A tryptophan in a loop, next to a leucine and close to a helix bearing two arginines, marks the site on the target, a YgjP-like metallopeptidase domain-containing protein from Gammaproteobacteria.

Target sequence: MFDRRLHALLEQTLWVADEPPLRIQTMQTQWGSCSPNGRITLNPHLVKTPRECIDYVILHELCHIAEHNHSERFYRLLTQVMPHWEKVKARLDGMAALVLSGLPKLDND

The starting minibinder, of 87 residues: MTPKQLLRDFVERLSAEEAEAMLRLQRRADRLNRRLAAEMRRELRARGVPPGSAEARAWLRLFAVGEQFLLGFRPLAERRIRRARAQ

The predicted pose of the binder on its target:
């Protein structure tokens, strides 16, 4: 259901003018990524995590459409759309070993 | 009607000349907003307000709200201008 979550979260991200291309692909070191041209890639193993963690990863990658680096602007935008994101990130990081062997943490920060 | 749809509708009603003028204003406003956010963070630090505190987050949130509008306007205006130039 990544498409449904993406559509719902796009309403909160004014800086994203058009729905970005979405690709589902297994990644060994990341839960998600954003290409320089704005394509969002999500790890299918993310479905094993709570909806809030899925939302966090999508919002994180949507912030990369505005800021390629983890700048102060990046975190201001992320905090605006998900004020409690730090707790969600911590939860997701703690689940990495529980979700599957070899599945990496989200590559942010 | 969502804020994003309202912004799209507004930009589509602009002439290309209006969109260009507003885009120039958007660039200047974005630079000012980034400067003000940086200055506010320095002032909070000088006053001893913890960076993760509710007070610090509330102040910096004001700049994030402004940033969302400025960042949302730019790609729509650029697209409007490109469409006009392609005709």
């Amino acid at each position: 259901m990544f498409d449904r979550r993406l559509h719902a979260l796009l309403e909160q991200t004014l800086w994203v003018a058009d729905e970005p291309p979405l690709r589902i692909q297994t990644m060994q070191t990341q839960w998600g990524s954003c290409s320089p041209n704005g394509r969002i890639t999500l790890n299918p193993h993310l479905v094993k995590t709570p909806r809030e963690c899925i939302d966090y990863v999508i919002l994180h990658e949507l912030c990369h459409i505005a800021e390629h680096n983890h700048s102060e602007r990046f975190y201001r935008l992320l905090t605006q759309v998900m004020p409690h994101w730090e707790k969600v990130k911590a939860r997701l990081d703690g689940m990495a070993a529980l979700v599957l062997s070899g599945l990496p943490k989200l590559d942010n920060d | 009607m969502t804020p994003k749809q309202l912004l799209r509708d507004f930009v589509e009603r602009l002439s290309a000349e209006e969109a260009e003028a507003m885009l120039r204003l958007q660039r200047r406003a974005d630079r000012l907003n980034r400067r003000l956010a940086a200055e506010m963070r320095r002032e909070l630090r000088a006053r001893g307000v913890p960076p993760g505190s509710a007070e610090a987050r509330a102040w910096l949130r004001l700049f994030a709200v402004g940033e969302q509008f400025l960042l949302g306007f730019r790609p729509l205006a650029e697209r409007r201008i490109r469409r006009a130039r392609a005709q």

The binder meets the site mainly through helix 3, with support from helices 1 and 2. Every structure here, and every gain, loss or tie, is computed rather than measured. Each variant is built on the current lead, and its substitutions carry forward only if it replaces that lead.

The first variant changes Val65 to Phe in helix 3, where the valine grazes target Gln80. From what the model says, this likely diminishes binding. No reliable placement of the binder emerges; an aromatic ring may be too bulky here.

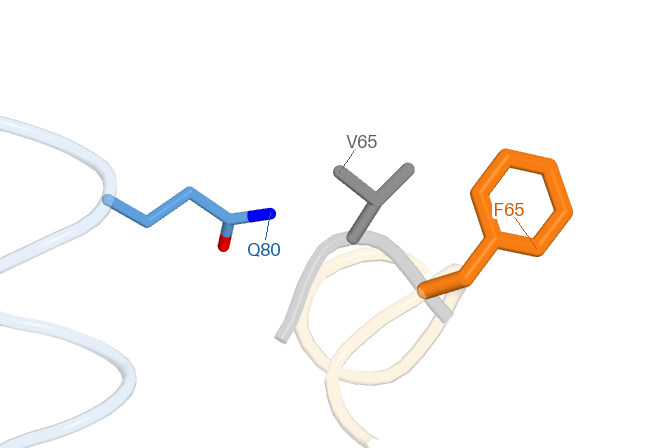
Val65 to Phe beside target Gln80, with the old side chain gray, the new one orange and target residues blue. The close-ups each come from a single predicted structure, whose polar contacts are dashed; the text follows the consensus of the predictions, so the two can differ.

Leu71 to Phe alters a helix 3 residue nestled against target Trp15, Arg73 and Leu77. According to the prediction, this variant binds worse than the starting design. Its docking is uncertain, but the space among those side chains plausibly suits leucine better than a larger, rigid ring.

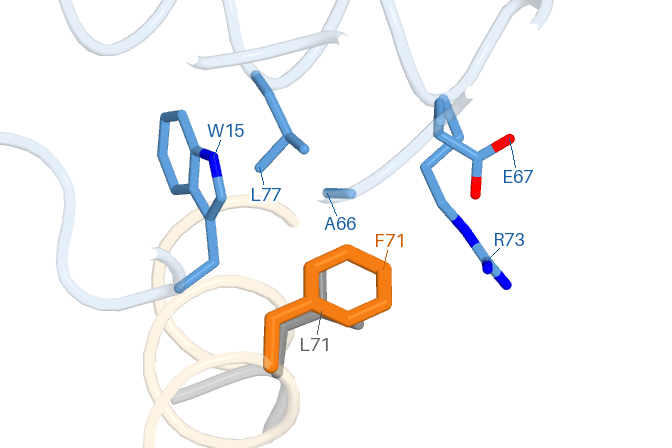
Leu71 to Phe among target Trp15, Arg73 and Leu77.

Arg79 to Tyr replaces a helix 3 residue that forms a salt bridge with target Asp18. Following the substitution, the complex is predicted to be less stable. The model settles on no clear arrangement, and the loss of the charge pair is a likely cause.

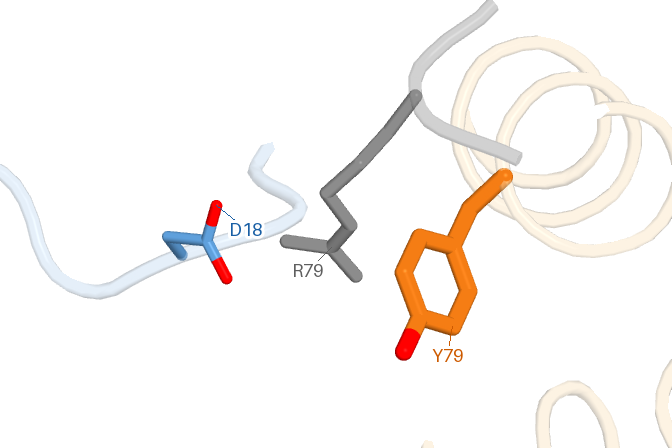
Arg79 to Tyr beside target Asp18.

Val65 to Ile comes together with Glu67 to Gln in helix 3. The valine skims target Gln80, while the glutamate pairs with target Arg73 and Arg76. The model suggests that binding weakens, and it offers no dependable structure. Neutralizing an acid between two arginines is the probable cost, though neither substitution is tested alone.

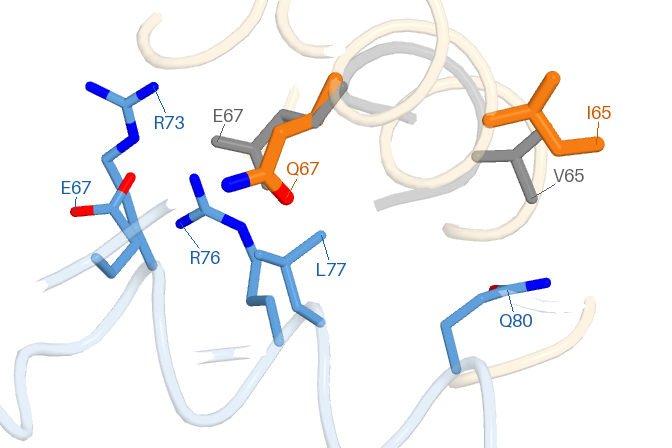
Glu67 to Gln and Val65 to Ile near target Arg73, Arg76 and Gln80.

Arg34 to Gln, in helix 2, is also paired with Val65 to Ile. The binder's arginine lies against target Arg73, like charge beside like charge. This variant is predicted to bind better than the starting design and becomes the current lead. Gln34 hydrogen-bonds to target Arg73, while Ile65 still only brushes target Gln80. Relief of repulsion is a reasonable explanation, but the isoleucine may contribute.

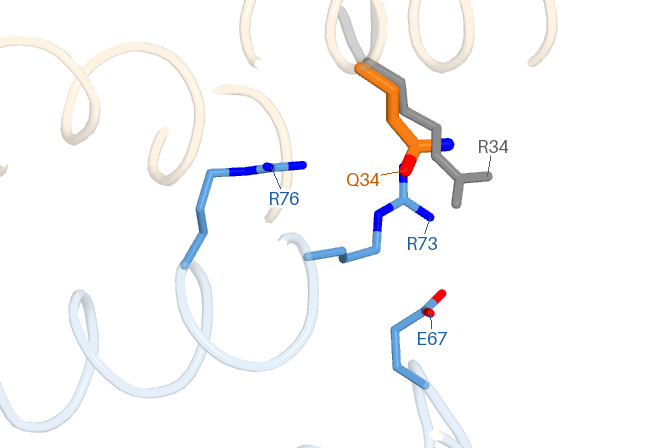
Arg34 to Gln near target Arg73 and Arg76.

Gln68 to Met changes a helix 3 residue resting on target Leu14 and Trp15. The modelled complex is more stable, and Met68 joins the current lead. It keeps both contacts and reaches target Gln80, which also gains a hydrogen bond from binder Arg61. A flexible, nonpolar side chain probably matches this hydrophobic patch better than an amide does.

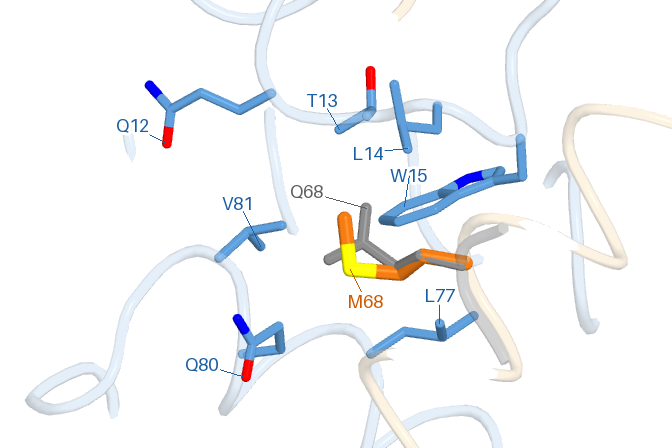
Gln68 to Met among target Leu14, Trp15 and Gln80.

Arg57 to Ser and Arg79 to Leu alter opposite ends of helix 3. Arg57 touches target Thr79, hydrogen-bonds to the backbone of target Pro83 and pairs with target Glu86; Arg79 pairs with target Asp18. By the model's account, binding likely diminishes. Ser57 hardly reaches target Thr79 and Leu79 finds no lasting partner, so either lost salt bridge could be responsible.

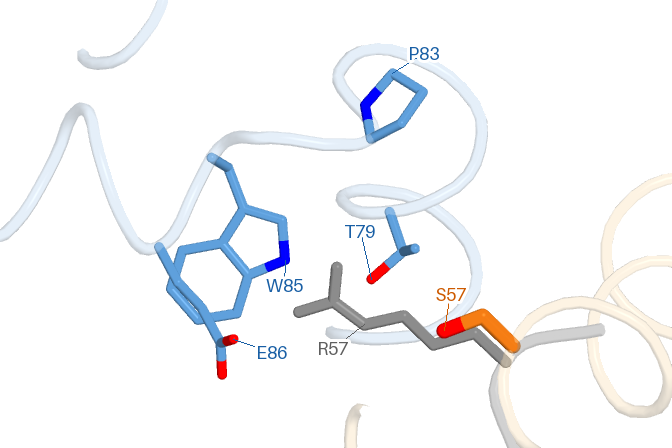
Arg57 to Ser near target Thr79, Pro83 and Glu86.

Arg61 to Lys swaps the helix 3 residue that hydrogen-bonds to target Gln80. According to the prediction, the variant binds much like the current lead, which stays. Lysine leans on the same glutamine without the hydrogen bond, suggesting that this bond adds little.

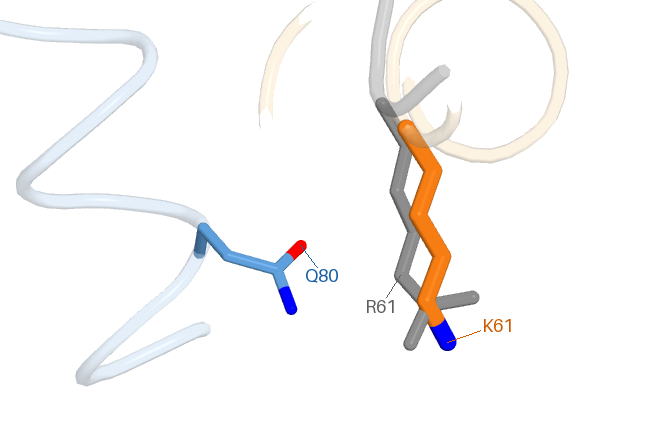
Arg61 to Lys beside target Gln80.

Ala38 to Asn changes a helix 2 position with no persistent target contact. The computed complex is about equally stable, and alanine stays. Asparagine finds no partner either, and binder Arg61 loses its hydrogen bond to target Gln80 at no evident cost.

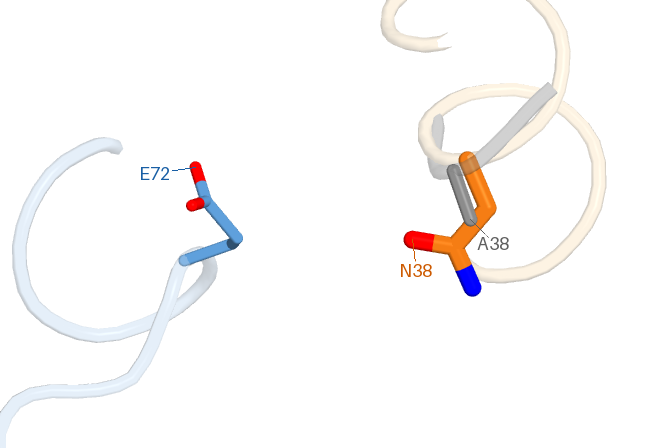
Ala38 to Asn near target Glu72.

Arg57 to Val and Glu67 to Tyr replace, respectively, the binder's partner for target Glu86 and its partner for target Arg73 and Arg76. The model indicates much weaker binding and cannot place the binder reliably. Losing these salt bridges while crowding a ring against the arginines could explain it, though the two effects cannot be separated.

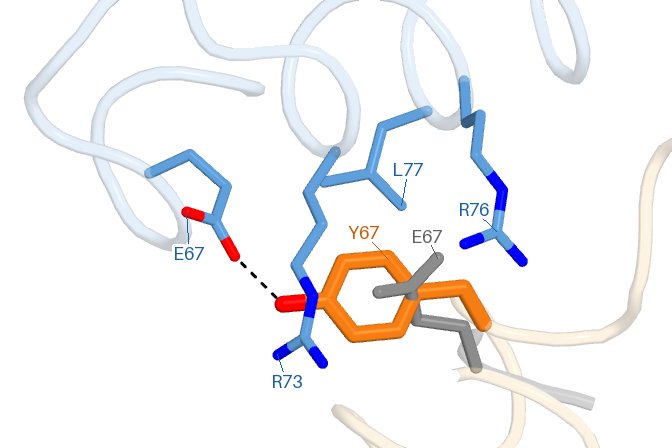
Glu67 to Tyr near target Arg73, Arg76 and Leu77.

Asp30 to Glu lengthens a helix 2 acid paired with target Arg73. The variant is predicted to bind worse than the current lead. The salt bridge survives, but binder Gln34, Arg61 and Ala64 lose contacts with target Arg73, Gln80 and Arg76, respectively. The extra methylene may nudge the neighboring interface out of position.

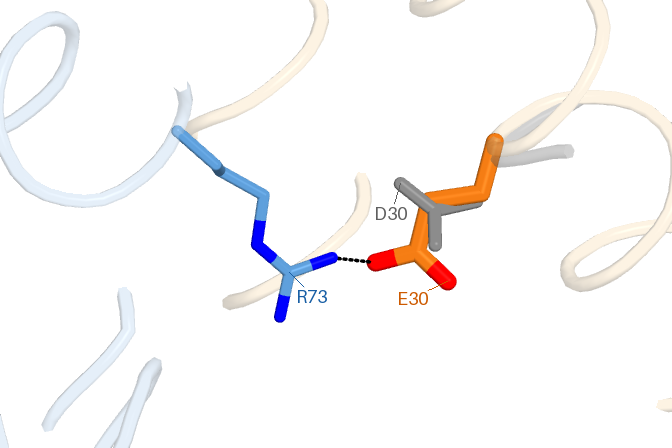
Asp30 to Glu beside target Arg73.

Gly72 to Asn adds a side chain where helix 3 just meets target Leu14 and Trp15. Following this substitution, the complex is predicted to be far less stable. No trustworthy arrangement results; the helix probably passes too close to the target loop to accommodate asparagine.

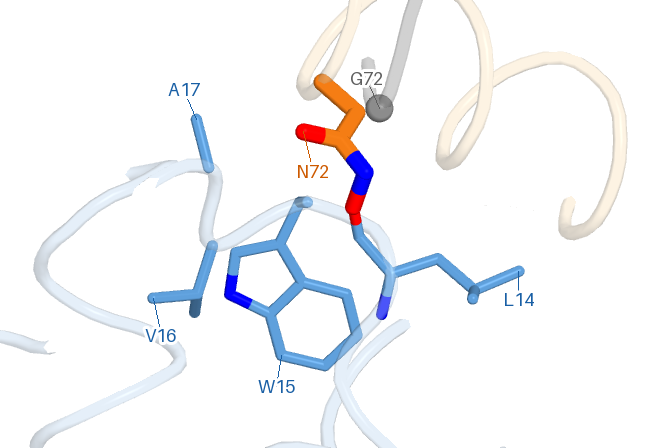
Gly72 to Asn beside the target loop from Leu14 to Ala17.

Pro75 to Ala replaces a helix 3 residue that sits against target Ala17. From what the model says, this likely enhances binding, and it is carried forward. Ala75 only brushes target Trp15 and Ala17, while binder Leu76 settles onto that target alanine and binder Arg57 loses contact with target Thr79 and Glu86. Proline disrupts helical hydrogen bonding, so alanine may let the helix seat better.

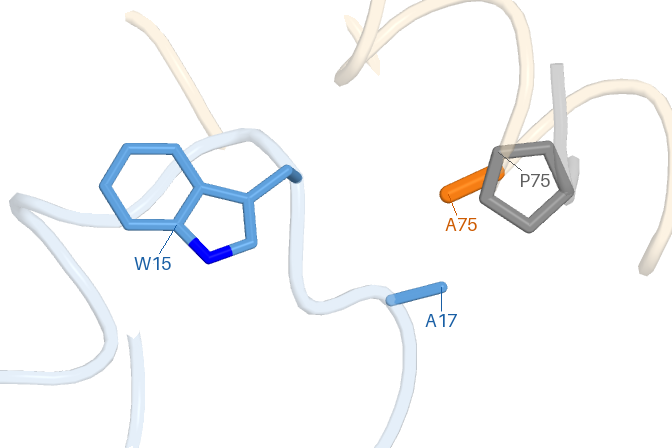
Pro75 to Ala near target Trp15 and Ala17.

Arg82 to Leu, late in helix 3, changes a residue with no regular target partner. Predicted binding is about that of the current lead, so arginine stays. Leucine is similarly unengaged, and the salt bridge from binder Arg57 to target Glu86 returns without apparent benefit.

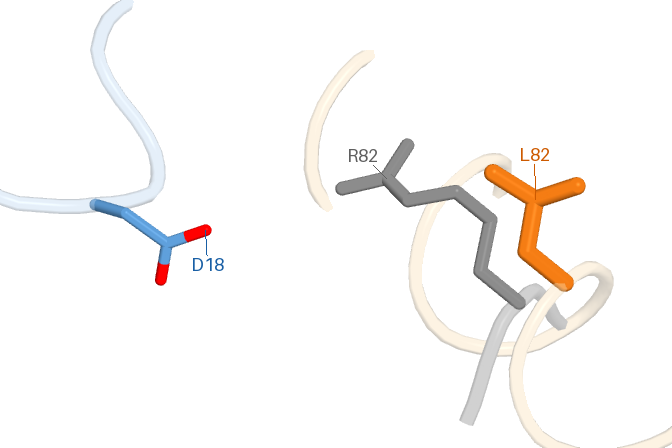
Arg82 to Leu near target Asp18.

Met40 to Lys alters a helix 2 residue that stays clear of the target. The modelled complex is more stable, making this variant the current lead. Lys40 also stays clear, although binder Leu60 now rests on target Arg76. The contacts offer no direct explanation for the gain.

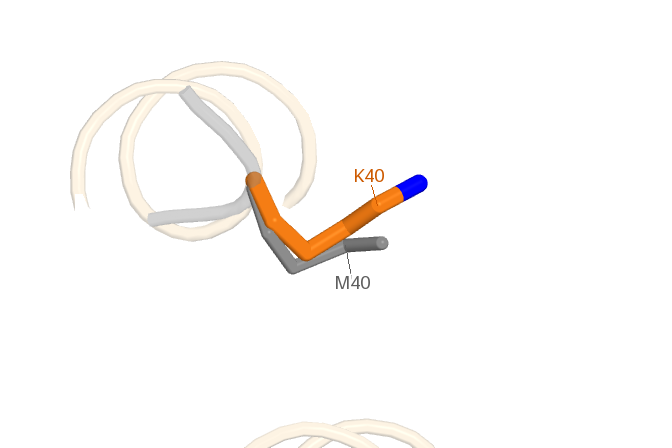
Met40 to Lys, with no target residue close enough to draw.

Glu67 to Asp shortens the binder acid that pairs with target Arg73 and Arg76 and touches target Leu77. The model suggests little effect on binding, and glutamate stays. Aspartate loses the leucine contact but keeps both salt bridges, and binder Gln34 gains a hydrogen bond to target Arg76. Charge seems to matter more than length here.

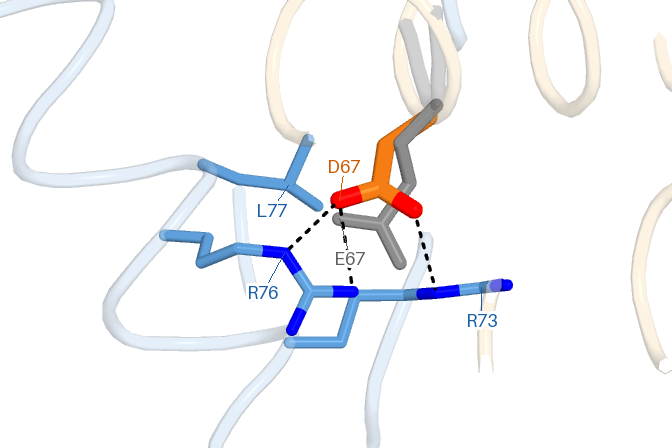
Glu67 to Asp among target Arg73, Arg76 and Leu77.

Lys4 to Trp changes a helix 1 residue that lies on target Leu14 and hydrogen-bonds to the backbone of target Leu10, Thr13 and Val16. According to the prediction, the variant binds far worse than the current lead. Tryptophan keeps the leucine contact but none of those bonds, and binder Thr2 loses its hydrogen bond to target Glu11. Lysine's ammonium group probably caps the end of the target helix, gathering backbone carbonyls as an indole cannot.

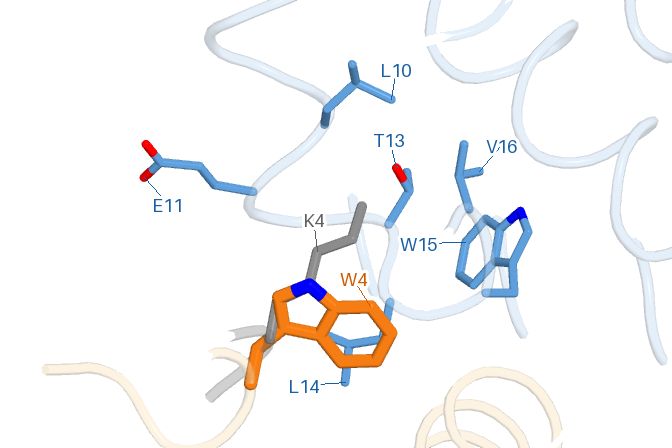
Lys4 to Trp near target Leu10, Thr13, Leu14 and Val16.

Leu25 to Glu, in helix 2, accompanies Leu60 to Trp, in helix 3. Leu25 has no lasting target contact, while Leu60 touches target Arg76 and Thr79. The computed complex is more stable, and both substitutions enter the current lead. Trp60 lies against target Arg76, now joined by binder Phe63, and binder Ala75 closes onto target Trp15. Aromatic rings suit arginine's flat, charged group, which may explain the gain, though Glu25, still off the interface, could help indirectly.

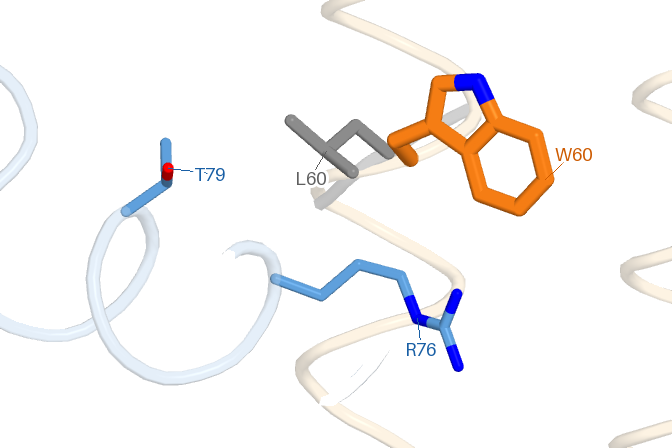
Leu60 to Trp near target Arg76 and Thr79.

Ala75 to Asn changes the small helix 3 residue now resting on target Trp15. The model points to diminished binding, even though Asn75 hydrogen-bonds to that tryptophan's backbone and binder Arg8 bonds to the backbone of target Ala17. Those bonds may not repay the lost nonpolar contact and asparagine's lower helix propensity.

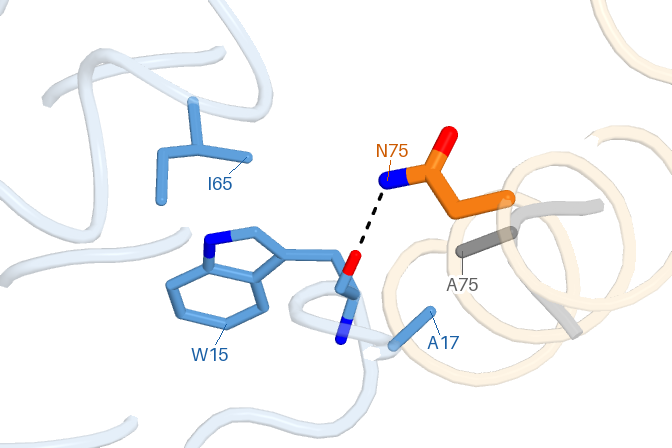
Ala75 to Asn near target Trp15, Ala17 and Ile65.

The best design overall carries Leu25 to Glu, Arg34 to Gln, Met40 to Lys, Leu60 to Trp, Val65 to Ile, Gln68 to Met and Pro75 to Ala. It is predicted to bind far better than the starting design, with a confidently modelled interface.

Its sequence: MTPKQLLRDFVERLSAEEAEAMLREQRRADRLNQRLAAEKRRELRARGVPPGSAEARAWWRLFAIGEMFLLGFRALAERRIRRARAQ

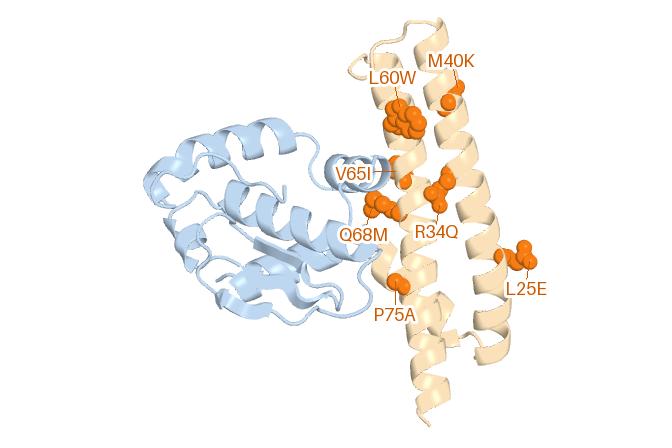
The final complex, with the target pale blue, the binder pale orange and side chains that differ from the start as orange spheres.

Along the target loop, the predictions favor a binder with lysine at position 4 to engage the backbone, methionine at 68 against target Leu14 and Trp15, and leucine rather than phenylalanine at 71. They prefer small residues where helix 3 passes the loop, glycine at 72 and alanine at 75, followed by arginine at 79 facing target Asp18.

Around target Arg73 and Arg76, they favor aspartate at binder position 30 and either acid at 67. Neutral glutamine at 34 and tryptophan at 60 also appear suitable, though each is supported only by a paired substitution. Lysine at 40 is favored without touching the target. The predictions argue against added bulk at 4, 71 or 72, phenylalanine at 65, a longer acid at 30, proline or asparagine at 75, and removal of the charge at 79 or, probably, at 67.